Researcher: The target is the ribosomal processing cysteine protease Prp from Synergistota, or possibly one domain of it: MTEIRSFRRKGNICGLNVSGHTGYAEHGADIVCAAISTLVQTLETGLTEIIRIERVKSRIDEDRGSMSLFWDGPDDLRVRTLVDTVIEVLKSVEKSYPSYVKFMEVEVDENDQSSTVRS

The starting design is a 71-residue minibinder: SRRERFRRLTEEVIRAAKKAGNEKLAHALEAMYYIFFEFDRYDAFLETLPPDEREQYGRLGEFWREAFYDN

Modelled complex:
Amino acid sequence: MTEIRSFRRKGNICGLNVSGHTGYAEHGADIVCAAISTLVQTLETGLTEIIRIERVKSRIDEDRGSMSLFWDGPDDLRVRTLVDTVIEVLKSVEKSYPSYVKFMEVEVDENDQSSTVRS
Amino acid sequence: SRRERFRRLTEEVIRAAKKAGNEKLAHALEAMYYIFFEFDRYDAFLETLPPDEREQYGRLGEFWREAFYDN
Repeated sequence: MTEIRSFRRKGNICGLNVSGHTGYAEHGADIVCAAISTLVQTLETGLTEIIRIERVKSRIDEDRGSMSLFWDGPDDLRVRTLVDTVIEVLKSVEKSYPSYVKFMEVEVDENDQSSTVRS
Repeated sequence: SRRERFRRLTEEVIRAAKKAGNEKLAHALEAMYYIFFEFDRYDAFLETLPPDEREQYGRLGEFWREAFYDN
């Protein structure tokens, strides 16, 4: 199963993590994982090359099967729209493949790194 | 370029999804492809979809158009 976590700070989504899994179905899951990776890269490209915000951090950990993308900046309609668009498509993937994908929201505390998971 | 490499990767994943019979996944990826690379063809793409998907992705296209083209 692939787990997708969106991170929210003060009502704004500021990050996305896609983490790996063990023992998932080999055939269908490979395509679903590839689609999720493509959608995350779409978001990164939109933030960095289309909107061109300055503070974007990405990390790929192939050993753990995880991808992280975090961004920071002023509240921007284009950023919210791009992010919401990608999130809605990711939720559509979860709806179509619920045995392979789970989407969760995580609240990030503004004072430190503690978080509260919400589903 | 990085954008062109990403475009080609997206096309390959769409083709693979269709070959595997994962039509709903292919349609989700196609929606993002047209939104990101060929938005002027998005409405024509919507016409190829079943009614439920056409409604879903139609709403997505309206959000995108408002944010990036109506402002």

Where do they meet?

Modeller: On a largely helical face of the target. Binder helix 1 lies along the target's Ala34, Thr38 and Thr42, helix 2 covers its Ala35, Leu39 and Ile50, and helix 4 meets its Thr81, Leu82 and Thr85. Every verdict on binding comes from a computed assessment of a modelled interface, so neither structures nor outcomes are measured.

Researcher: Call the best design so far the parent. What does Met32→Leu do in binder helix 2?

Modeller: Predicted affinity holds about level, and the parent stays. Leucine keeps methionine's contacts with the target's Leu39, Thr85 and Val89 but loses Thr42. A shorter hydrophobic side chain seems adequate in this setting.

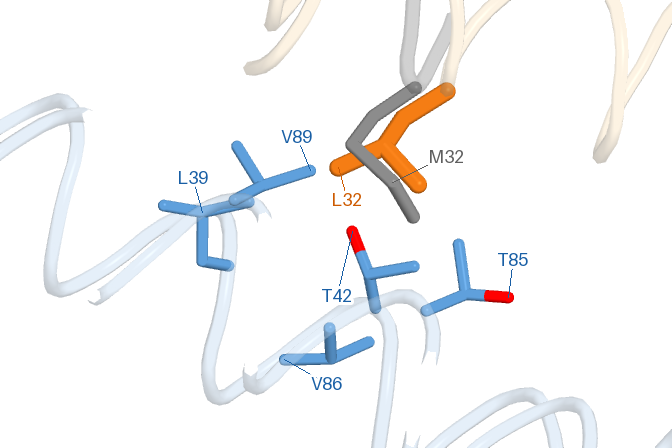
Met32→Leu, with the old side chain gray, the new one orange, and the target's Leu39, Thr42, Thr85, Val86 and Val89 blue. These views use one predicted model apiece and draw its polar contacts as dashes; a bond that most other predictions lack is treated as absent in the text.

Researcher: And Leu60→His, in helix 4?

Modeller: That is expected to hurt. Leucine rests against the target's Thr85 and Glu88. Polar histidine may suit that spot poorly, but the candidate has no reliable modelled arrangement to check this against.

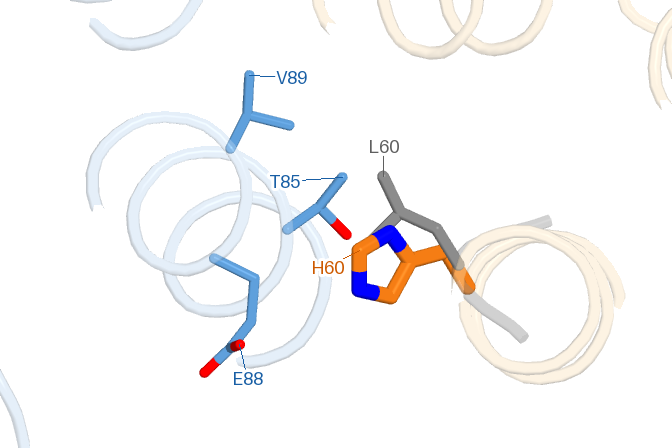
Leu60→His beside the target's Thr85, Glu88 and Val89.

Researcher: What about Leu29→Phe with Trp64→Phe?

Modeller: The pair is less likely to bind, by the model. In the parent, Leu29 on helix 2 touches the target's Ala35, while Trp64 on helix 4 covers the target's Leu82 and Thr85. The candidate cannot be placed with confidence, so contacts do not reveal which change is responsible.

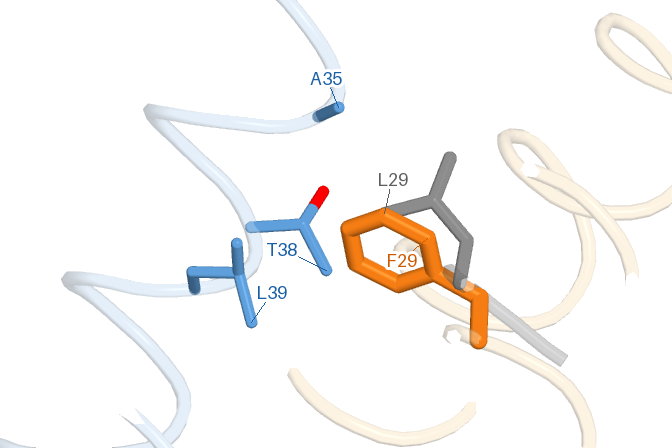
Leu29→Phe near the target's Ala35, Thr38 and Leu39.

Researcher: How does Ala16→Lys fare in helix 1?

Modeller: It is about equal by the score and is not kept. Alanine only grazes the target's Ile31, whereas lysine lies against it and forms a salt bridge with the neighbouring Asp30. However, binder Leu25 loses the target's Ile31 and Ala35, which may offset the gain.

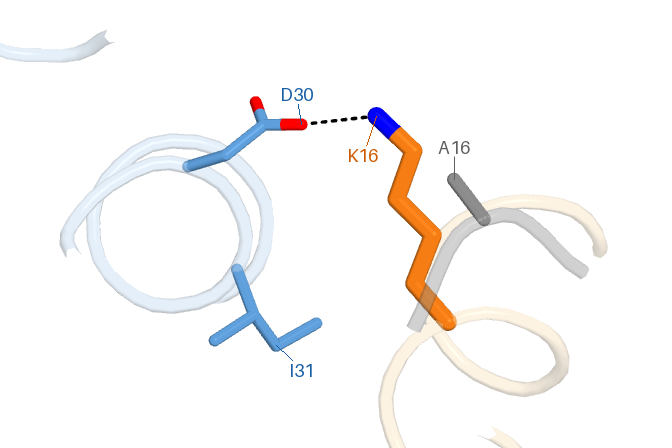
Ala16→Lys with the target's Asp30 and Ile31.

Researcher: What comes of Asn22→Ala, in the loop after helix 1?

Modeller: Predicted affinity increases, and this candidate becomes the parent. Alanine retains little of asparagine's contact with the target's Tyr97, but binder Lys24 now meets target Ser96, and binder Leu29 reaches target Leu39. A smaller loop residue may let helix 2 settle more closely.

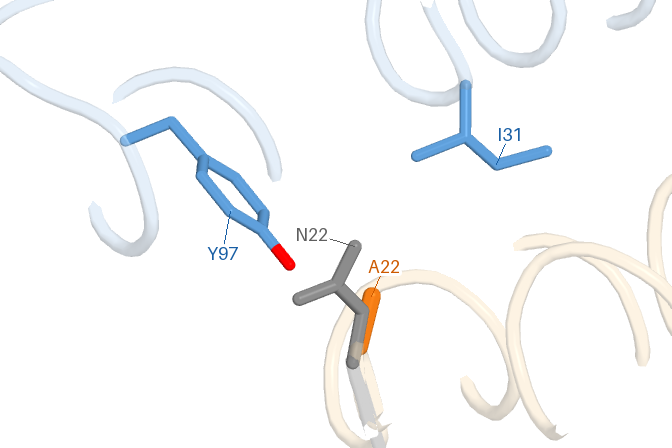
Asn22→Ala near the target's Ile31 and Tyr97.

Researcher: And Phe68→Tyr, in helix 4?

Modeller: That candidate is inferior by the score. Phenylalanine lies against the target's Ile51 and Arg78. Tyrosine stays on Arg78 and adds a hydrogen bond to its backbone, but gives up Ile51, suggesting that the hydrophobic contact is worth more than the new bond.

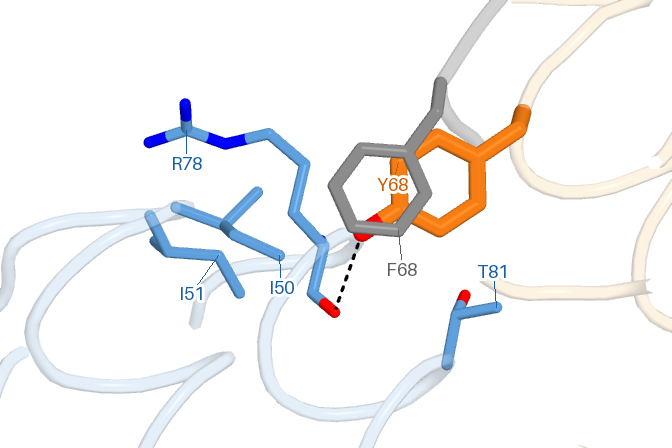
Phe68→Tyr among the target's Ile50, Ile51, Arg78 and Thr81.

Researcher: What does Val13→Gln do in helix 1?

Modeller: It is expected neither to help nor to hurt, so valine stays. Both side chains touch the target's Ala34, and glutamine's amide finds no new partner.

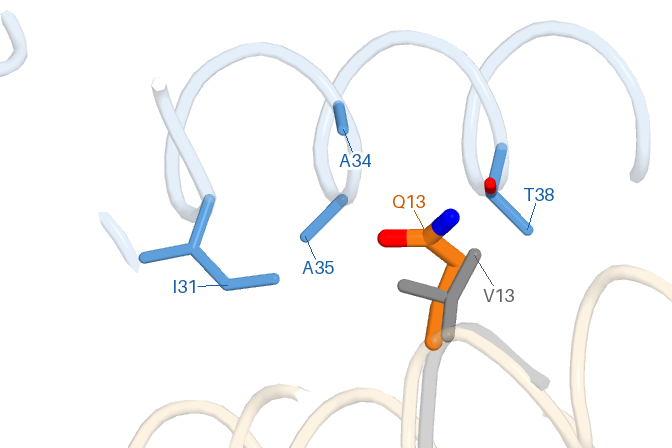
Val13→Gln beside the target's Ile31, Ala34, Ala35 and Thr38.

Researcher: And Leu9→Met, on the same helix?

Modeller: Predicted affinity is essentially unchanged, and the parent stands. Leucine skims the target's Gln41, and methionine skims both Gln41 and Thr38. The position seems too peripheral for this swap to matter.

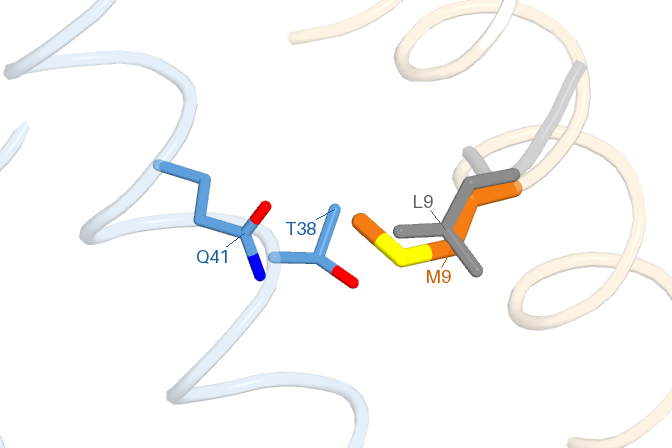
Leu9→Met with the target's Thr38 and Gln41.

Researcher: What about Lys24→Glu together with Met32→Leu, both in helix 2?

Modeller: Predicted affinity decreases. Glutamate replaces lysine's packing against the target's Ser96 with a hydrogen bond. Leucine holds only the target's Thr42, losing Leu39, Thr85 and Val89. Since leucine alone is neutral in the starting design, the cause could be the charge reversal, the combination or the different parent.

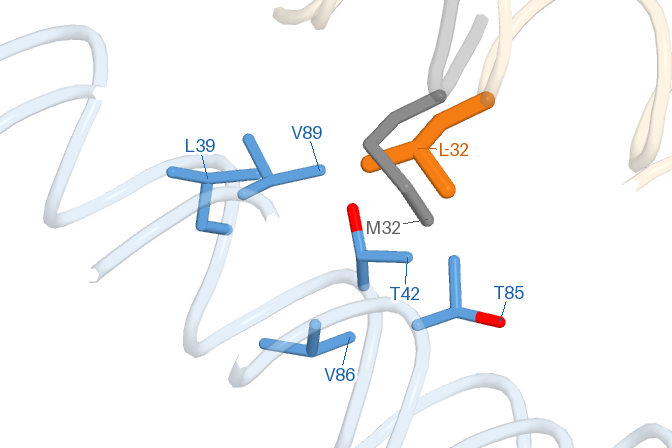
Met32→Leu amid the target's Leu39, Thr42, Thr85 and Val89.

Researcher: How does Phe63→Arg fare in helix 4?

Modeller: It is expected to help, and it is carried forward. Phenylalanine hardly reaches the target's Thr81, while arginine lies against the target's Asp84 and forms a salt bridge with it. The gain plausibly comes from replacing an underused ring with a complementary charge.

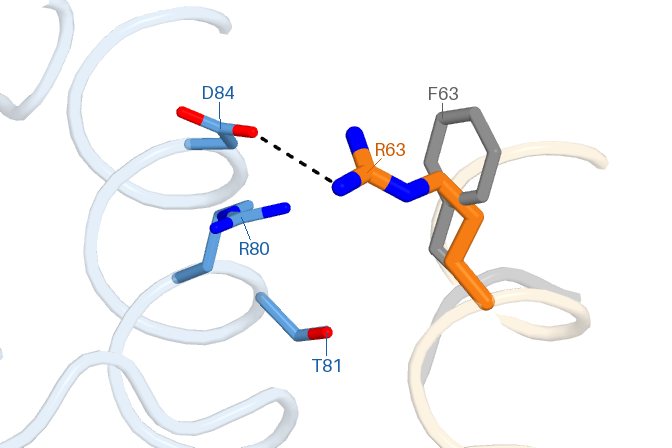
Phe63→Arg near the target's Arg80, Thr81 and Asp84.

Researcher: And Ile35→Leu, in helix 2?

Modeller: This candidate is superior by the score and takes over as parent. Either side chain only brushes the target's Thr85, so the contacts do not explain the result. Leucine generally favors helices more than isoleucine does, which might contribute.

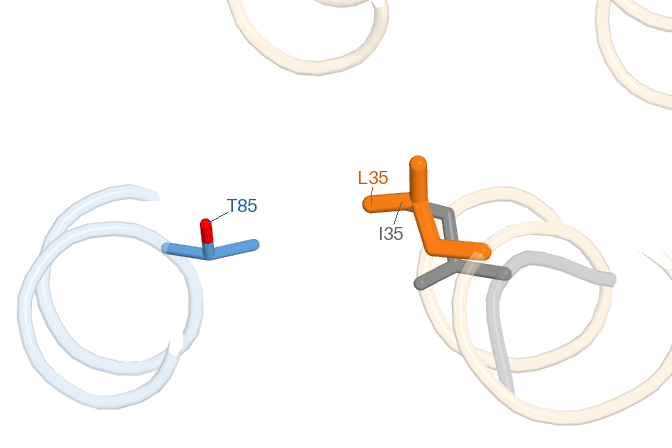
Ile35→Leu beside the target's Thr85.

Researcher: What does Leu29→Phe do by itself?

Modeller: By the model, it makes binding less likely. The ring keeps leucine's contacts with the target's Ala35, Thr38 and Leu39 and adds Val89. Other contacts appear too, but binder Phe6 and Thr10 both lose target Thr38, and binder Arg3 loses target Ile50. The extra bulk may push part of helix 1 away.

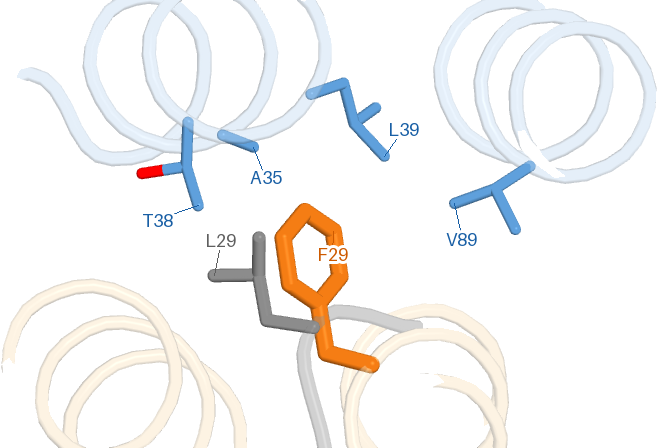
Leu29→Phe among the target's Ala35, Thr38, Leu39 and Val89.

Researcher: What about Thr10→Tyr in helix 1 with Lys24→Pro in helix 2?

Modeller: Together they increase predicted affinity, and both enter the parent. Tyrosine rests on the target's Thr38, as threonine does. Proline sits against the target's Ser96, which lysine only grazes at this stage, and binder Arg63 gains target Thr81. Proline may steady the start of its helix, and tyrosine offers more surface, but neither can be credited separately.

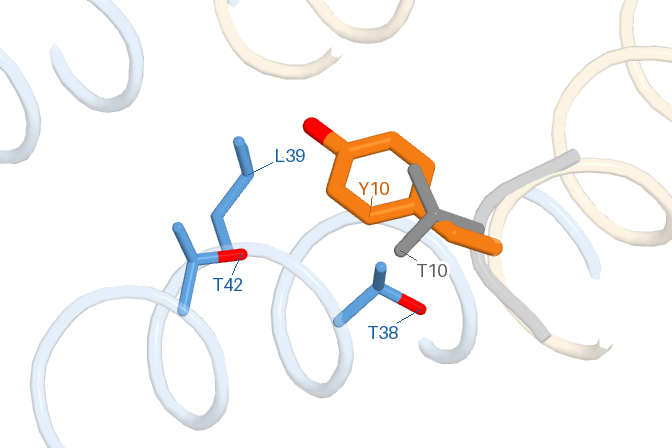
Thr10→Tyr with the target's Thr38, Leu39 and Thr42.

Researcher: And Leu60→Phe?

Modeller: The model finds it about as likely to bind, so leucine remains. The ring keeps the target's Thr85 and Glu88 and adds Val89, while binder Trp64 gains a hydrogen bond to target Thr85 and binder Met32 loses target Val86. There appears to be room for a ring here, hinting that histidine's difficulty is polarity rather than size.

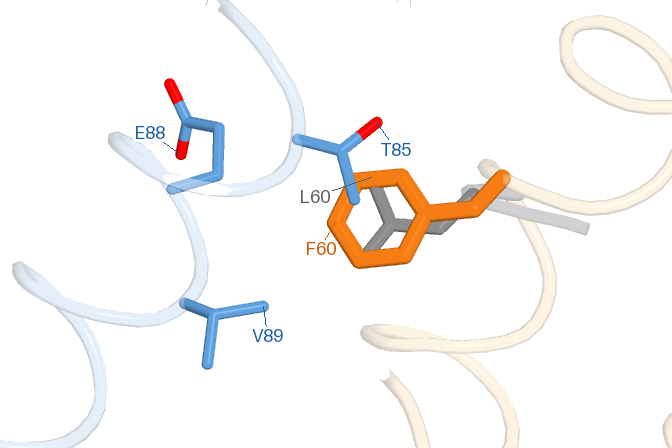
Leu60→Phe beside the target's Thr85, Glu88 and Val89.

Researcher: How do Val13→Met and Leu29→Lys fare together?

Modeller: They are expected to hurt. Methionine extends valine's contact with the target's Ala34 to Ala35 and Thr38. Lysine touches target Ala35 and hydrogen-bonds to its backbone, but loses leucine's contacts with Thr38 and Leu39. A charge in this largely nonpolar spot is a plausible cause, though the pair does not isolate it.

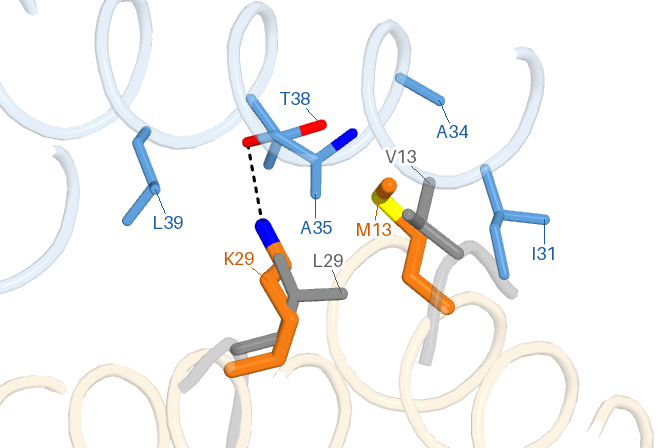
Val13→Met and Leu29→Lys near the target's Ala34, Ala35, Thr38 and Leu39.

Researcher: What comes of Pro24→Met with Gln56→His, the latter in helix 4?

Modeller: The candidate is on a par with the parent by the score, and neither change is kept. Methionine has a looser contact with the target's Ser96 than proline does. Histidine hydrogen-bonds to the target's Ser92, which glutamine scarcely reaches in this parent. Some packing is lost elsewhere, so gains and losses may cancel.

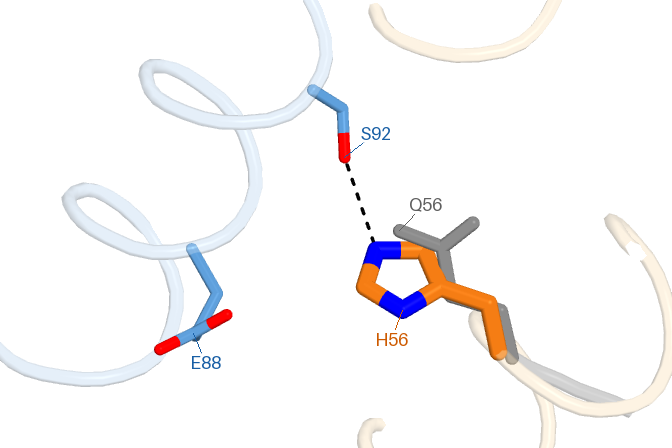
Gln56→His with the target's Glu88 and Ser92.

Researcher: And Phe6→Asn in helix 1 with Met32→Phe?

Modeller: Predicted affinity decreases with this pair. Asparagine forms a hydrogen bond to the target's Thr45 but gives up the ring's packing against Gln41 and Thr42. The binder's new Phe32 keeps methionine's contacts and adds target Leu82, while binder Leu29 loses target Thr38. Lost aromatic packing, crowding at the centre, or both could be responsible.

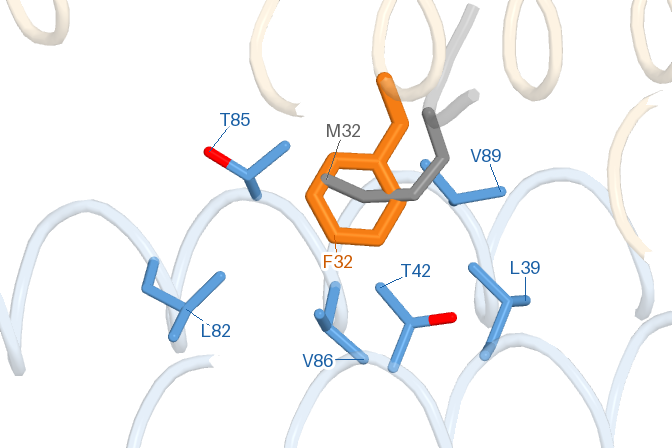
Met32→Phe amid the target's Leu39, Thr42, Leu82, Thr85 and Val86.

Researcher: Which design is best overall?

Modeller: The one carrying Asn22→Ala, Phe63→Arg, Ile35→Leu, Thr10→Tyr and Lys24→Pro. It is far superior to the start by the score, and its interface is predicted with confidence.

Its sequence is: SRRERFRRLYEEVIRAAKKAGAEPLAHALEAMYYLFFEFDRYDAFLETLPPDEREQYGRLGERWREAFYDN

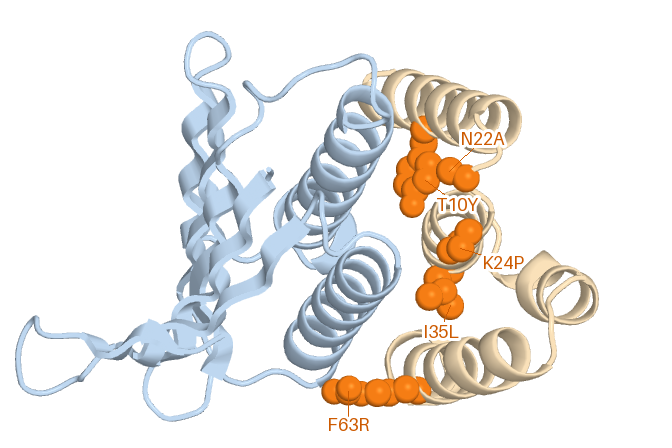
The whole final complex, with the target pale blue, the binder pale orange and the side chains that differ from the start as orange spheres.

Researcher: What does this target want from a binder?

Modeller: The predictions favor a hydrophobic centre of moderate bulk. On binder helix 2, Leu29 covers the target's Ala35, Thr38 and Leu39, and Met32 spans the target's Leu39, Thr42, Thr85 and Val86. Binder Leu25 and Phe36 extend this strip toward the target's Tyr97 and Ile50, respectively, though no candidate varies them.

Around that centre, the favored binder has aromatic Phe6 and Tyr10 on helix 1, and Trp64 and Phe68 on helix 4, with either leucine or phenylalanine at position 60. It also has arginine at 63 facing the target's Asp84, a small alanine at loop position 22, and leucine at 35. Its Tyr10 and Pro24 are supported only as a pair, while its positions 9, 13 and 16 each tolerate an alternative.

The predictions argue against phenylalanine at binder position 29, histidine at 60 and tyrosine at 68. Less certainly, because they appear only in pairs, they disfavor asparagine at 6, glutamate at 24, lysine at 29 and phenylalanine at 32. Across these candidates, a new hydrogen bond that comes at the cost of existing packing does not raise predicted affinity.